Engineer: The target is a DUF4258 domain-containing protein from Fusobacterium, possibly just one domain of it.

Target sequence: MANIFTTRRIREELDLRNLACVVGTILRNENKEDIDDLQIFNLQETTMINKQEVPERIEQIPLGYKNNQKCSVWAVKSIDPTYGEVWTIMYPSEY

Starting nanobody sequence: EVQLVESGGGVVQPGGSLRLSCVASRIDVSRSVMAWYRQTPGNQRDWLATIVIGGTTFYADSVKGRFTVSRDNAKNTVYLQMNSLRPEDTALYYCRDVLGNYWGQGTLVTVSS

Computed backbone of the complex, before any changes:
């Protein structure tokens, strides 16, 4: 079970409801097999698209609200010496 | 200090129902990502359900359709309604503030005839 971190930009800029949907999807995906270390989230007006490349998977997830902050967000899994497996939520430009 | 206190566990027969509660202090559940987990002896904690800001819910396939996560913002409480319980649902059940990484103490559910 991995810890979830955010970059400073995500904490300061991403709408909290959008962040919450990203986190909820990461947790659900950990329950599934064949989860890629890179999870891509495209936040649209009423939906969020979650996708990964290997194996290819794409899913539409309803947000439950009208989103005014359309953007792309990535979650990257890595191994931290202190915390073990972590997912870090970031903008693609921070990779 | 953030505290999460689970309650509502107990002994129930197969096919029965229970509702678990998680009362939070020093965090606002309406602005939090709250999740339920369970743990059997010798195993890692298994994720079951999440409720996010705005009320969207996510479920593990093993409990989808049987368990429902909800919250009462006025009571700062998150619930897990468990229906159609099976012996394999026997576990210690935890709530978690995911982003703050706070856990409750757990409440024991035993499904046995």
């Amino acid at each position: 079970m991995a810890n979830i971190f955010t970059t400073r930009r995500i904490r300061e800029e991403l709408d909290l409801r959008n962040l919450a949907c990203v986190v909820g999807t990461i947790l659900r995906n950990e329950n599934k097999e064949d989860i890629d270390d890179l999870q891509i989230f495209n936040l649209q007006e009423t939906t969020m698209i979650n996708k990964q490349e290997v194996p290819e998977r794409i899913e539409q997830i309803p947000l439950g609200y009208k989103n005014n902050q359309k953007c792309s967000v990535w979650a990257v899994k890595s191994i931290d010496p202190t915390y073990g497996e972590v997912w870090t939520i970031m903008y693609p430009s921070e990779y | 200090e953030v505290q999460l206190v689970e309650s509502g566990g107990g002994v129930v027969q197969p096919g029965g129902s229970l509702r678990l509660s998680c009362v939070a202090s020093r965090i606002d559940v309406s602005r939090s990502v709250m999740a339920w987990y369970r743990q059997t002896p010798g195993n890692q904690r298994d994720w079951l359900a999440t409720i996010v800001i705005g009320g969207t819910t996510f479920y593990a396939d093993s409990v989808k359709g049987r368990f429902t996560v909800s919250r009462d913002n006025a009571k700062n409480t998150v619930y897990l309604q468990m229906n159609s319980l099976r012996p394999e649902d026997t576990a210690l059940y935890y709530c978690r503030d995911v982003l703050g990484n706070y856990w409750g103490q757990g409440t024991l559910v035993t499904v046995s005839s």

Analyst: All structures and binding effects here are computed predictions, with no laboratory measurements behind them.

Engineer: Numbering the nanobody sequentially, what does p.Leu99Gly in CDR3 do?

Analyst: Predicted affinity falls sharply. Leu99 rests against Leu19 and Val23 on a target helix, whereas glycine makes no stable contact, and the neighboring binder residue Val98 loses Val23 too. A new backbone hydrogen bond between the binder's Trp47 and the target's Asn31 apparently cannot make up for uncovering that hydrophobic patch. The starting design remains the baseline.

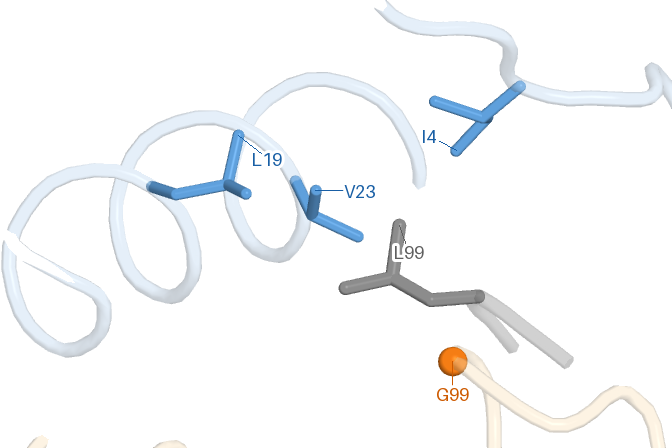
The change p.Leu99Gly beside target Ile4, Leu19 and Val23, with the old side chain gray, the new one orange and target residues blue. In every panel, a dashed line is a polar contact in that particular model; only those that persist from model to model count as bonds in the text.

Engineer: What about p.Ser32Gly in CDR1?

Analyst: Predicted affinity is essentially unchanged. Neither residue holds a steady contact with the target, so the serine hydroxyl probably contributes little. Ser32 stays.

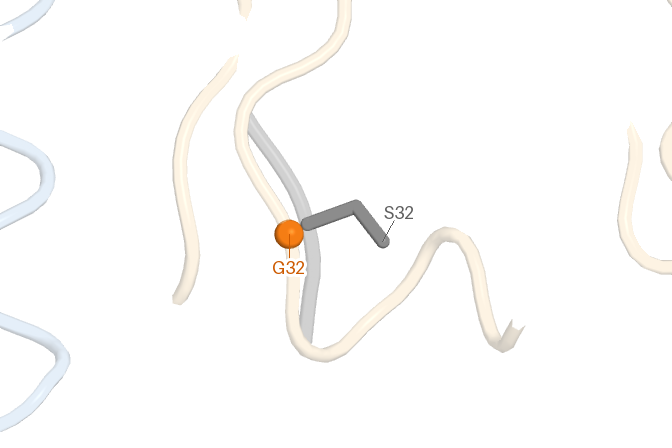
The change p.Ser32Gly, with no target residue near enough to draw.

Engineer: How does p.Gly54Ser in CDR2 fare?

Analyst: It outperforms the baseline in silico by a wide margin. Gly54 has no lasting contact, while serine hydrogen-bonds to the backbone of target Leu63 and lies against Tyr65. A small polar side chain seems well suited to this target loop, adding contact with little bulk. This candidate becomes the baseline.

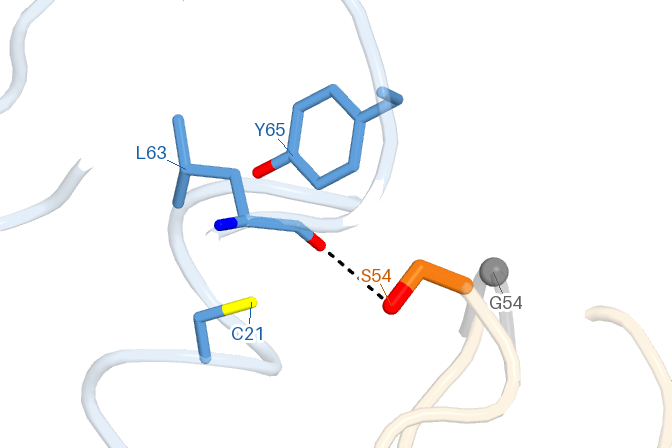
The change p.Gly54Ser near target Cys21, Leu63 and Tyr65.

Engineer: And next door, p.Ile53Trp?

Analyst: Predicted affinity falls steeply. Tryptophan touches the same target helix residues as isoleucine: Leu16, Arg17 and Ala20. Elsewhere, the binder's Arg45 picks up target Met1, but its Leu99 loses Leu19. The large ring may shift how the nanobody sits, though the contacts alone do not explain so large a drop. Ile53 stays.

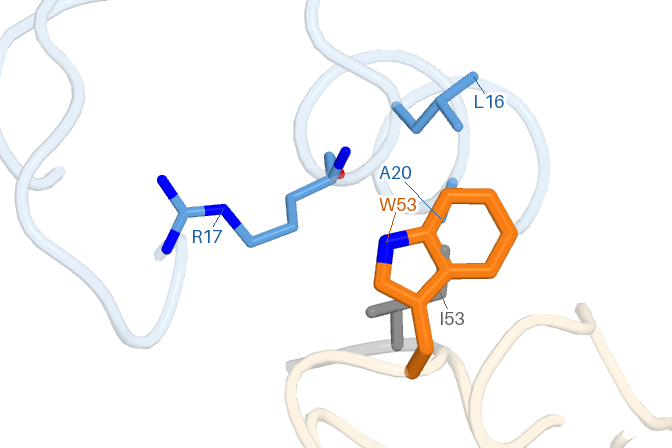
The change p.Ile53Trp beside target Leu16, Arg17 and Ala20.

Engineer: What happens with p.Val33Leu in CDR1?

Analyst: The candidate underperforms in silico and is set aside. Val33 sits against target Ala20. Leucine keeps that contact and reaches Val23, while the binder's Val52 gains Cys21. The added contacts bring no benefit, perhaps because the compact, beta-branched valine fits this close approach to the helix better.

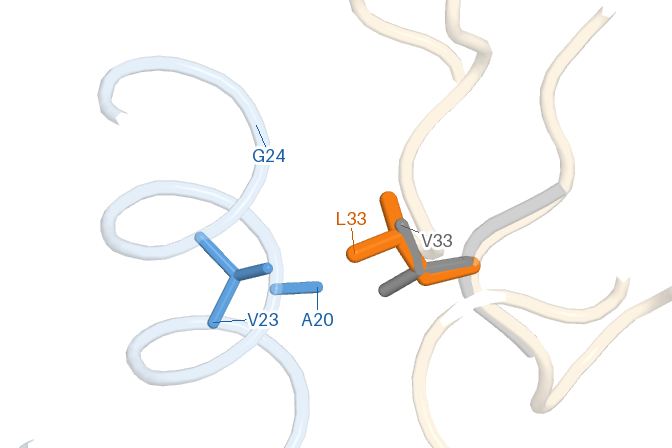
The change p.Val33Leu near target Ala20, Val23 and Gly24.

Engineer: Does p.Phe58Trp in CDR2 make a difference?

Analyst: In silico, it roughly ties with the baseline. Phe58 covers target Gly24, Arg28 and Ile61. Tryptophan keeps the first two and trades Ile61 for Cys21, and the binder's Arg31 gains Leu16. Since glycine has no side chain, the helix probably offers room for either flat ring. Phe58 is retained.

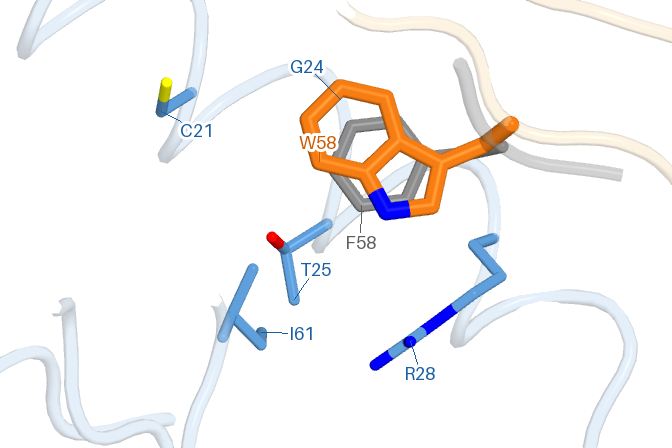
The change p.Phe58Trp among target Cys21, Gly24, Thr25, Arg28 and Ile61.

Engineer: What does p.Ile53Leu give?

Analyst: Predicted affinity falls. Leucine still meets target Leu16 and Arg17 but lets go of Ala20, while the binder's Gln44 gains a hydrogen bond to the backbone of Met1. Leucine and isoleucine are isomers, so the loss probably reflects shape more than size. The baseline keeps Ile53.

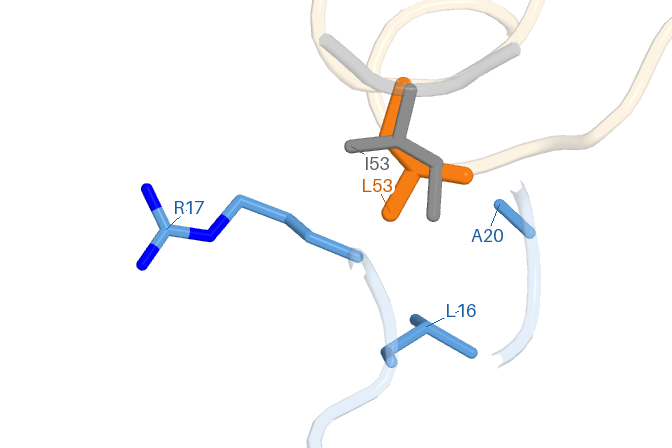
The change p.Ile53Leu beside target Leu16, Arg17 and Ala20.

Engineer: How about p.Val33Asn?

Analyst: It underperforms badly in silico. The complex has no reliable predicted arrangement, so asparagine's contacts cannot be described. Valine rests on target Ala20, and a polar amide plausibly lacks both the shape and the chemistry for that nonpolar spot. Val33 stays.

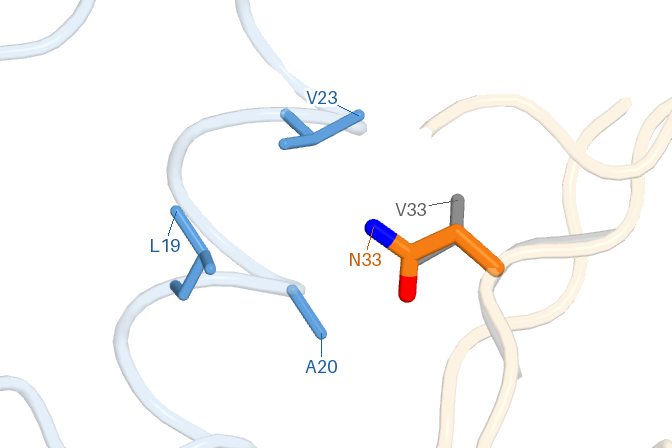
The change p.Val33Asn with target Leu19, Ala20 and Val23.

Engineer: In CDR3, what comes of p.Asn101Tyr?

Analyst: Predicted affinity holds about level. Asn101 only grazes target Asn3, whereas tyrosine hydrogen-bonds to the backbone of Ile4 and leans on Phe5. The binder's Gln44 also bonds to the backbone of Met1. Why these additions yield no net gain is unclear, and the change is not carried forward.

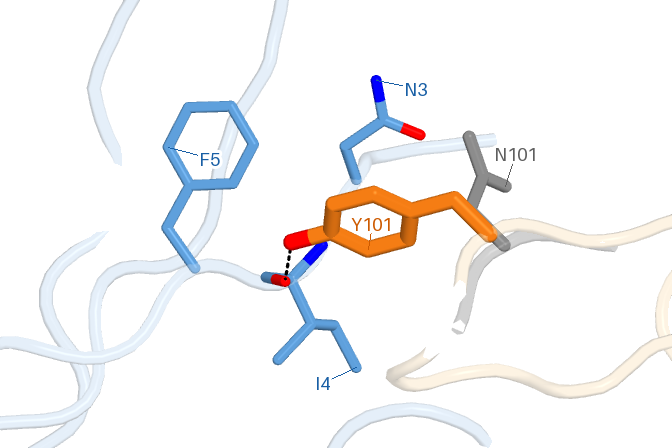
The change p.Asn101Tyr near target Asn3, Ile4 and Phe5.

Engineer: What is the effect of p.Ser54Thr?

Analyst: A large fall in predicted affinity. Threonine keeps serine's contact with target Tyr65 and adds Arg17, but the hydrogen bond to the Leu63 backbone disappears. The extra methyl group may keep the residue from settling against the loop as serine does. Ser54 remains.

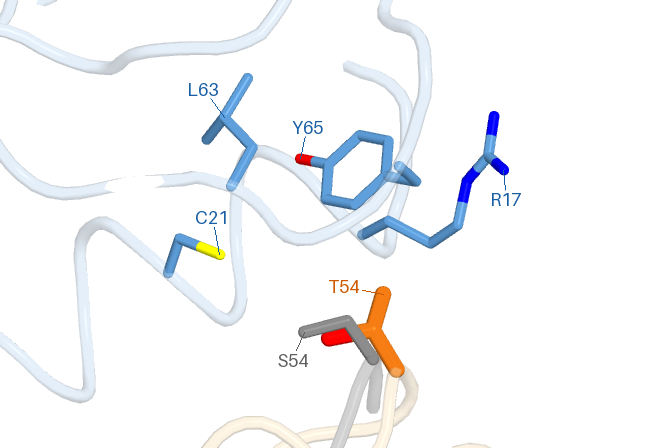
The change p.Ser54Thr among target Arg17, Cys21, Leu63 and Tyr65.

Engineer: And p.Arg96Ile, at the base of CDR3?

Analyst: This candidate strongly underperforms in silico. Arg96 merely brushes target Ala2 and Asn3, and isoleucine makes no persistent contact. So little is lost directly that the contacts do not account for the result. Arginine might support the conformation of CDR3, and it stays in the baseline.

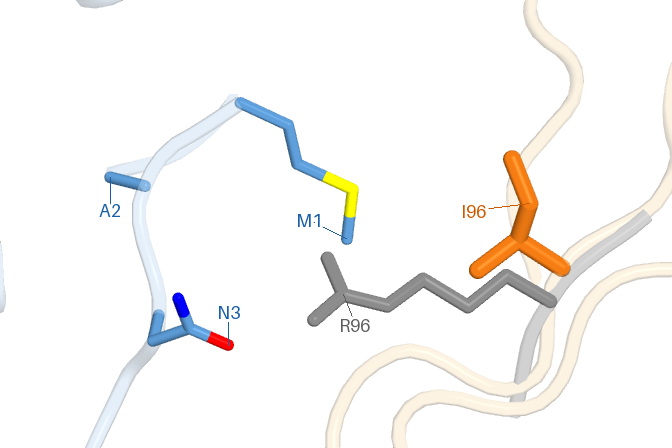
The change p.Arg96Ile near target Met1, Ala2 and Asn3.

Engineer: Where does p.Thr56Lys in CDR2 land?

Analyst: Predicted affinity rises. Thr56 hydrogen-bonds to the backbone of target Leu63 in the starting design, but in the current baseline it only skims Pro62 and Leu63. Lysine forms a hydrogen bond to the Pro62 backbone, and its long, flexible side chain is probably better able to reach that carbonyl. The baseline now carries both Ser54 and Lys56.

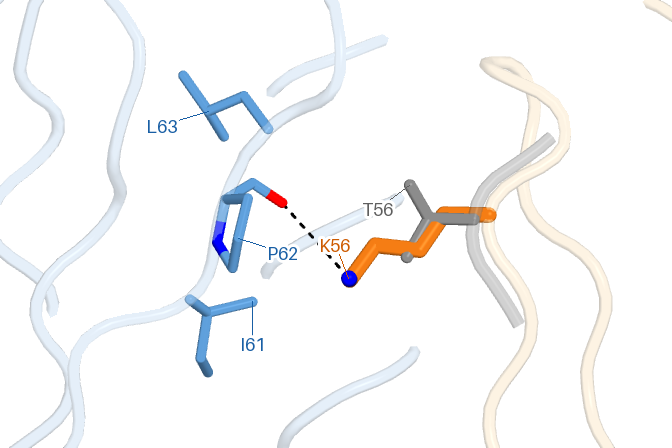
The change p.Thr56Lys beside target Ile61, Pro62 and Leu63.

Engineer: What about p.Thr50Gln, also in CDR2?

Analyst: Predicted affinity falls heavily, and no trustworthy model of the complex emerges. Thr50 makes only faint contact with target Gly24 and Leu27. It may occupy a tight space facing the helix, where a longer polar side chain cannot fit. Thr50 is kept.

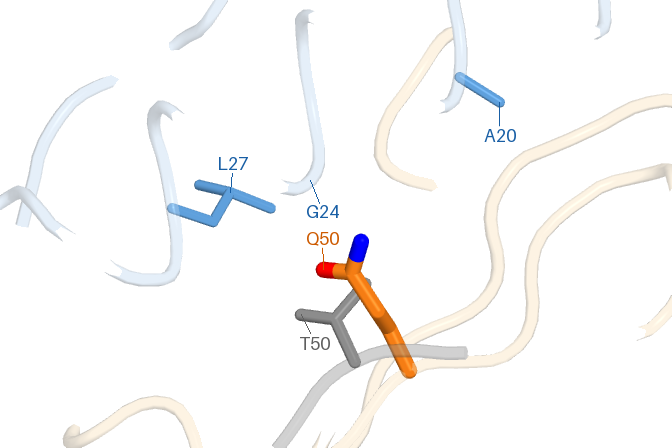
The change p.Thr50Gln with target Ala20, Gly24 and Leu27.

Engineer: How does p.Ile53Pro compare?

Analyst: It performs about as well as the baseline in silico. Proline gives up target Arg17 but keeps Leu16 and Ala20. Taken with the leucine and tryptophan results, this suggests that the position favors a compact nonpolar residue that reaches Ala20. With no gain, Ile53 stays.

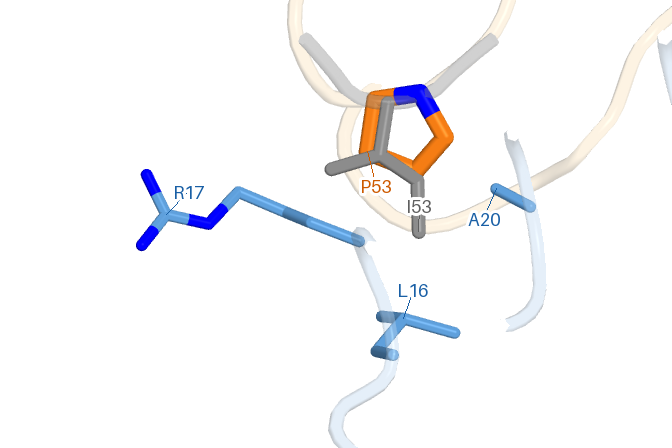
The change p.Ile53Pro beside target Leu16, Arg17 and Ala20.

Engineer: And p.Thr50Lys?

Analyst: It underperforms severely in silico. As with glutamine, the binder's placement is too uncertain to assign contacts. Where threonine lightly touches target Gly24 and Leu27, lysine would probably crowd the helix and bury a charge. The baseline is unchanged.

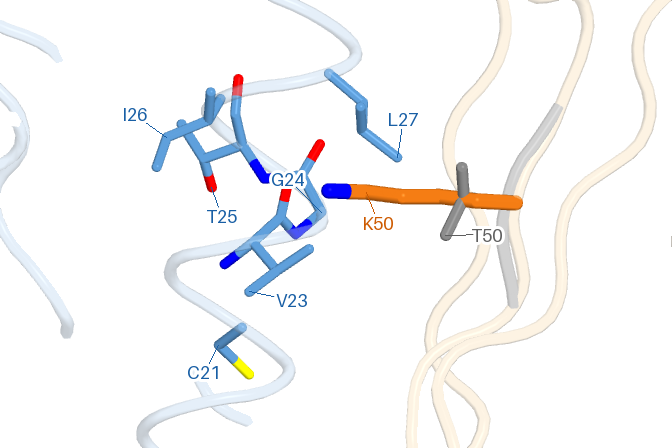
The change p.Thr50Lys laid onto the earlier design's pose, with target Cys21, Val23, Gly24, Thr25, Ile26 and Leu27.

Engineer: What does p.Ser54Asp do?

Analyst: Predicted affinity falls a long way. In this baseline Ser54 contacts target Tyr65, without the earlier Leu63 hydrogen bond. Aspartate keeps Tyr65 and touches Arg17, but no salt bridge appears despite the opposite charges. Extra bulk and the cost of stripping water from a carboxylate may both count against it. Serine is retained.

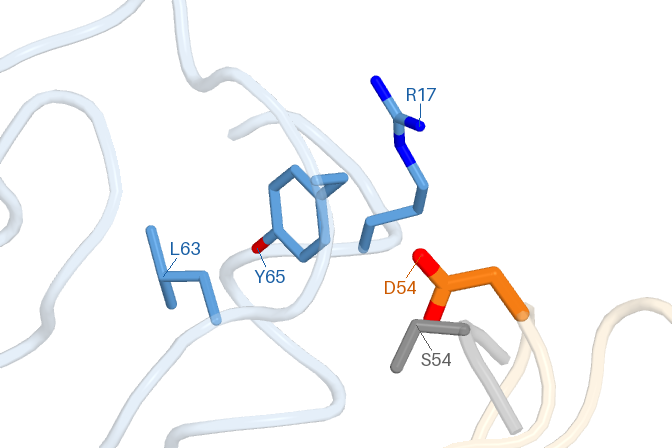
The change p.Ser54Asp near target Arg17, Leu63 and Tyr65.

Engineer: With Lys56 present, how does p.Ser54Thr fare?

Analyst: It underperforms in silico again, though by less than before. Threonine once more adds target Arg17 to the Tyr65 contact. Serine has no Leu63 hydrogen bond to lose here, so that bond cannot be the whole explanation, and limited room seems the likelier common cause. Ser54 stays.

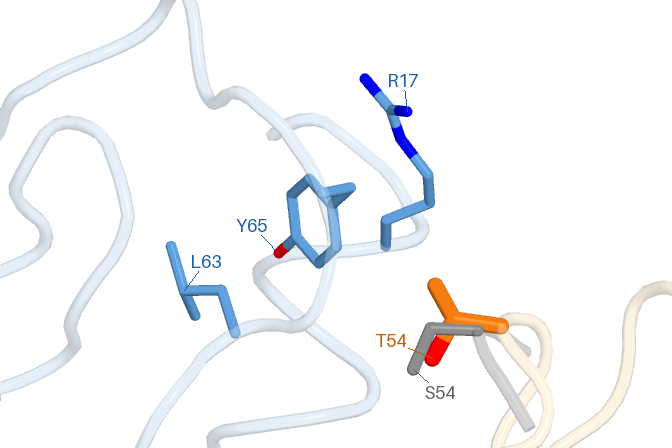
The change p.Ser54Thr beside target Arg17, Leu63 and Tyr65.

Engineer: And p.Val33Leu on this baseline?

Analyst: Predicted affinity falls sharply, further than on the earlier baseline. Leucine again extends valine's contact with target Ala20 to include Val23. The contacts do not show why the penalty grows, but both results suggest that leucine fits poorly here. Val33 is kept.

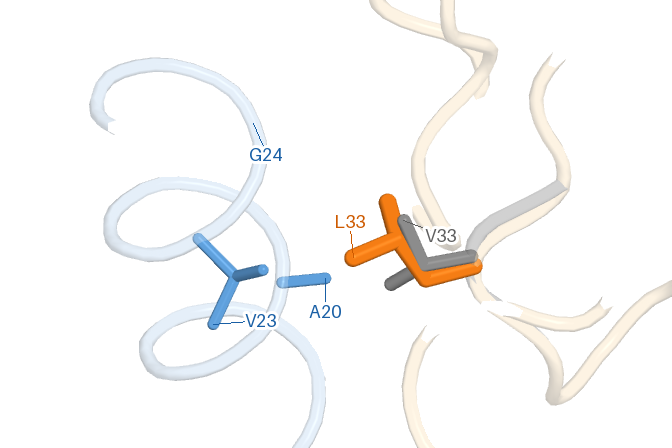
The change p.Val33Leu with target Ala20, Val23 and Gly24.

Engineer: Which design comes out best overall?

Analyst: The one carrying p.Gly54Ser + p.Thr56Lys. It far outperforms the starting design in silico, and its interface is predicted with confidence.

Its sequence is: EVQLVESGGGVVQPGGSLRLSCVASRIDVSRSVMAWYRQTPGNQRDWLATIVISGKTFYADSVKGRFTVSRDNAKNTVYLQMNSLRPEDTALYYCRDVLGNYWGQGTLVTVSS

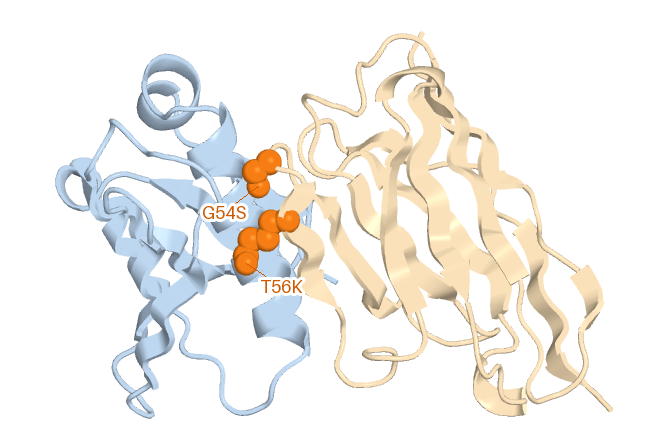
The whole final complex, with the target pale blue, the binder pale orange and the changed side chains, Ser54 and Lys56, as orange spheres.

Engineer: So what does this target want from a binder?

Analyst: The predictions favor close, mostly nonpolar packing along the target's helical surface from Leu16 to Asn31. The binder's Val33, Val52 and Ile53 gather around Ala20, Leu99 covers Ile4, Leu19 and Val23, and Val98 meets Leu27. Phe58 lies over Gly24 and Arg28, Trp47 spans Leu27, Arg28 and Asn31, and Tyr37 and Trp103 contact Met1.

Among the binder residues compared, the predictions favor valine at 33, isoleucine or proline at 53, an aromatic ring at 58 and leucine at 99. Beside the target loop, they prefer a small serine at 54 against Tyr65 and a lysine at 56 reaching the Pro62 backbone. Thr50 and Arg96 are best kept despite their faint contacts.

They disfavor leucine or asparagine at 33, long polar side chains at 50, tryptophan or leucine at 53, threonine or aspartate at 54, isoleucine at 96 and glycine at 99. Around this helix, predicted affinity appears to depend more on fit than on added contacts.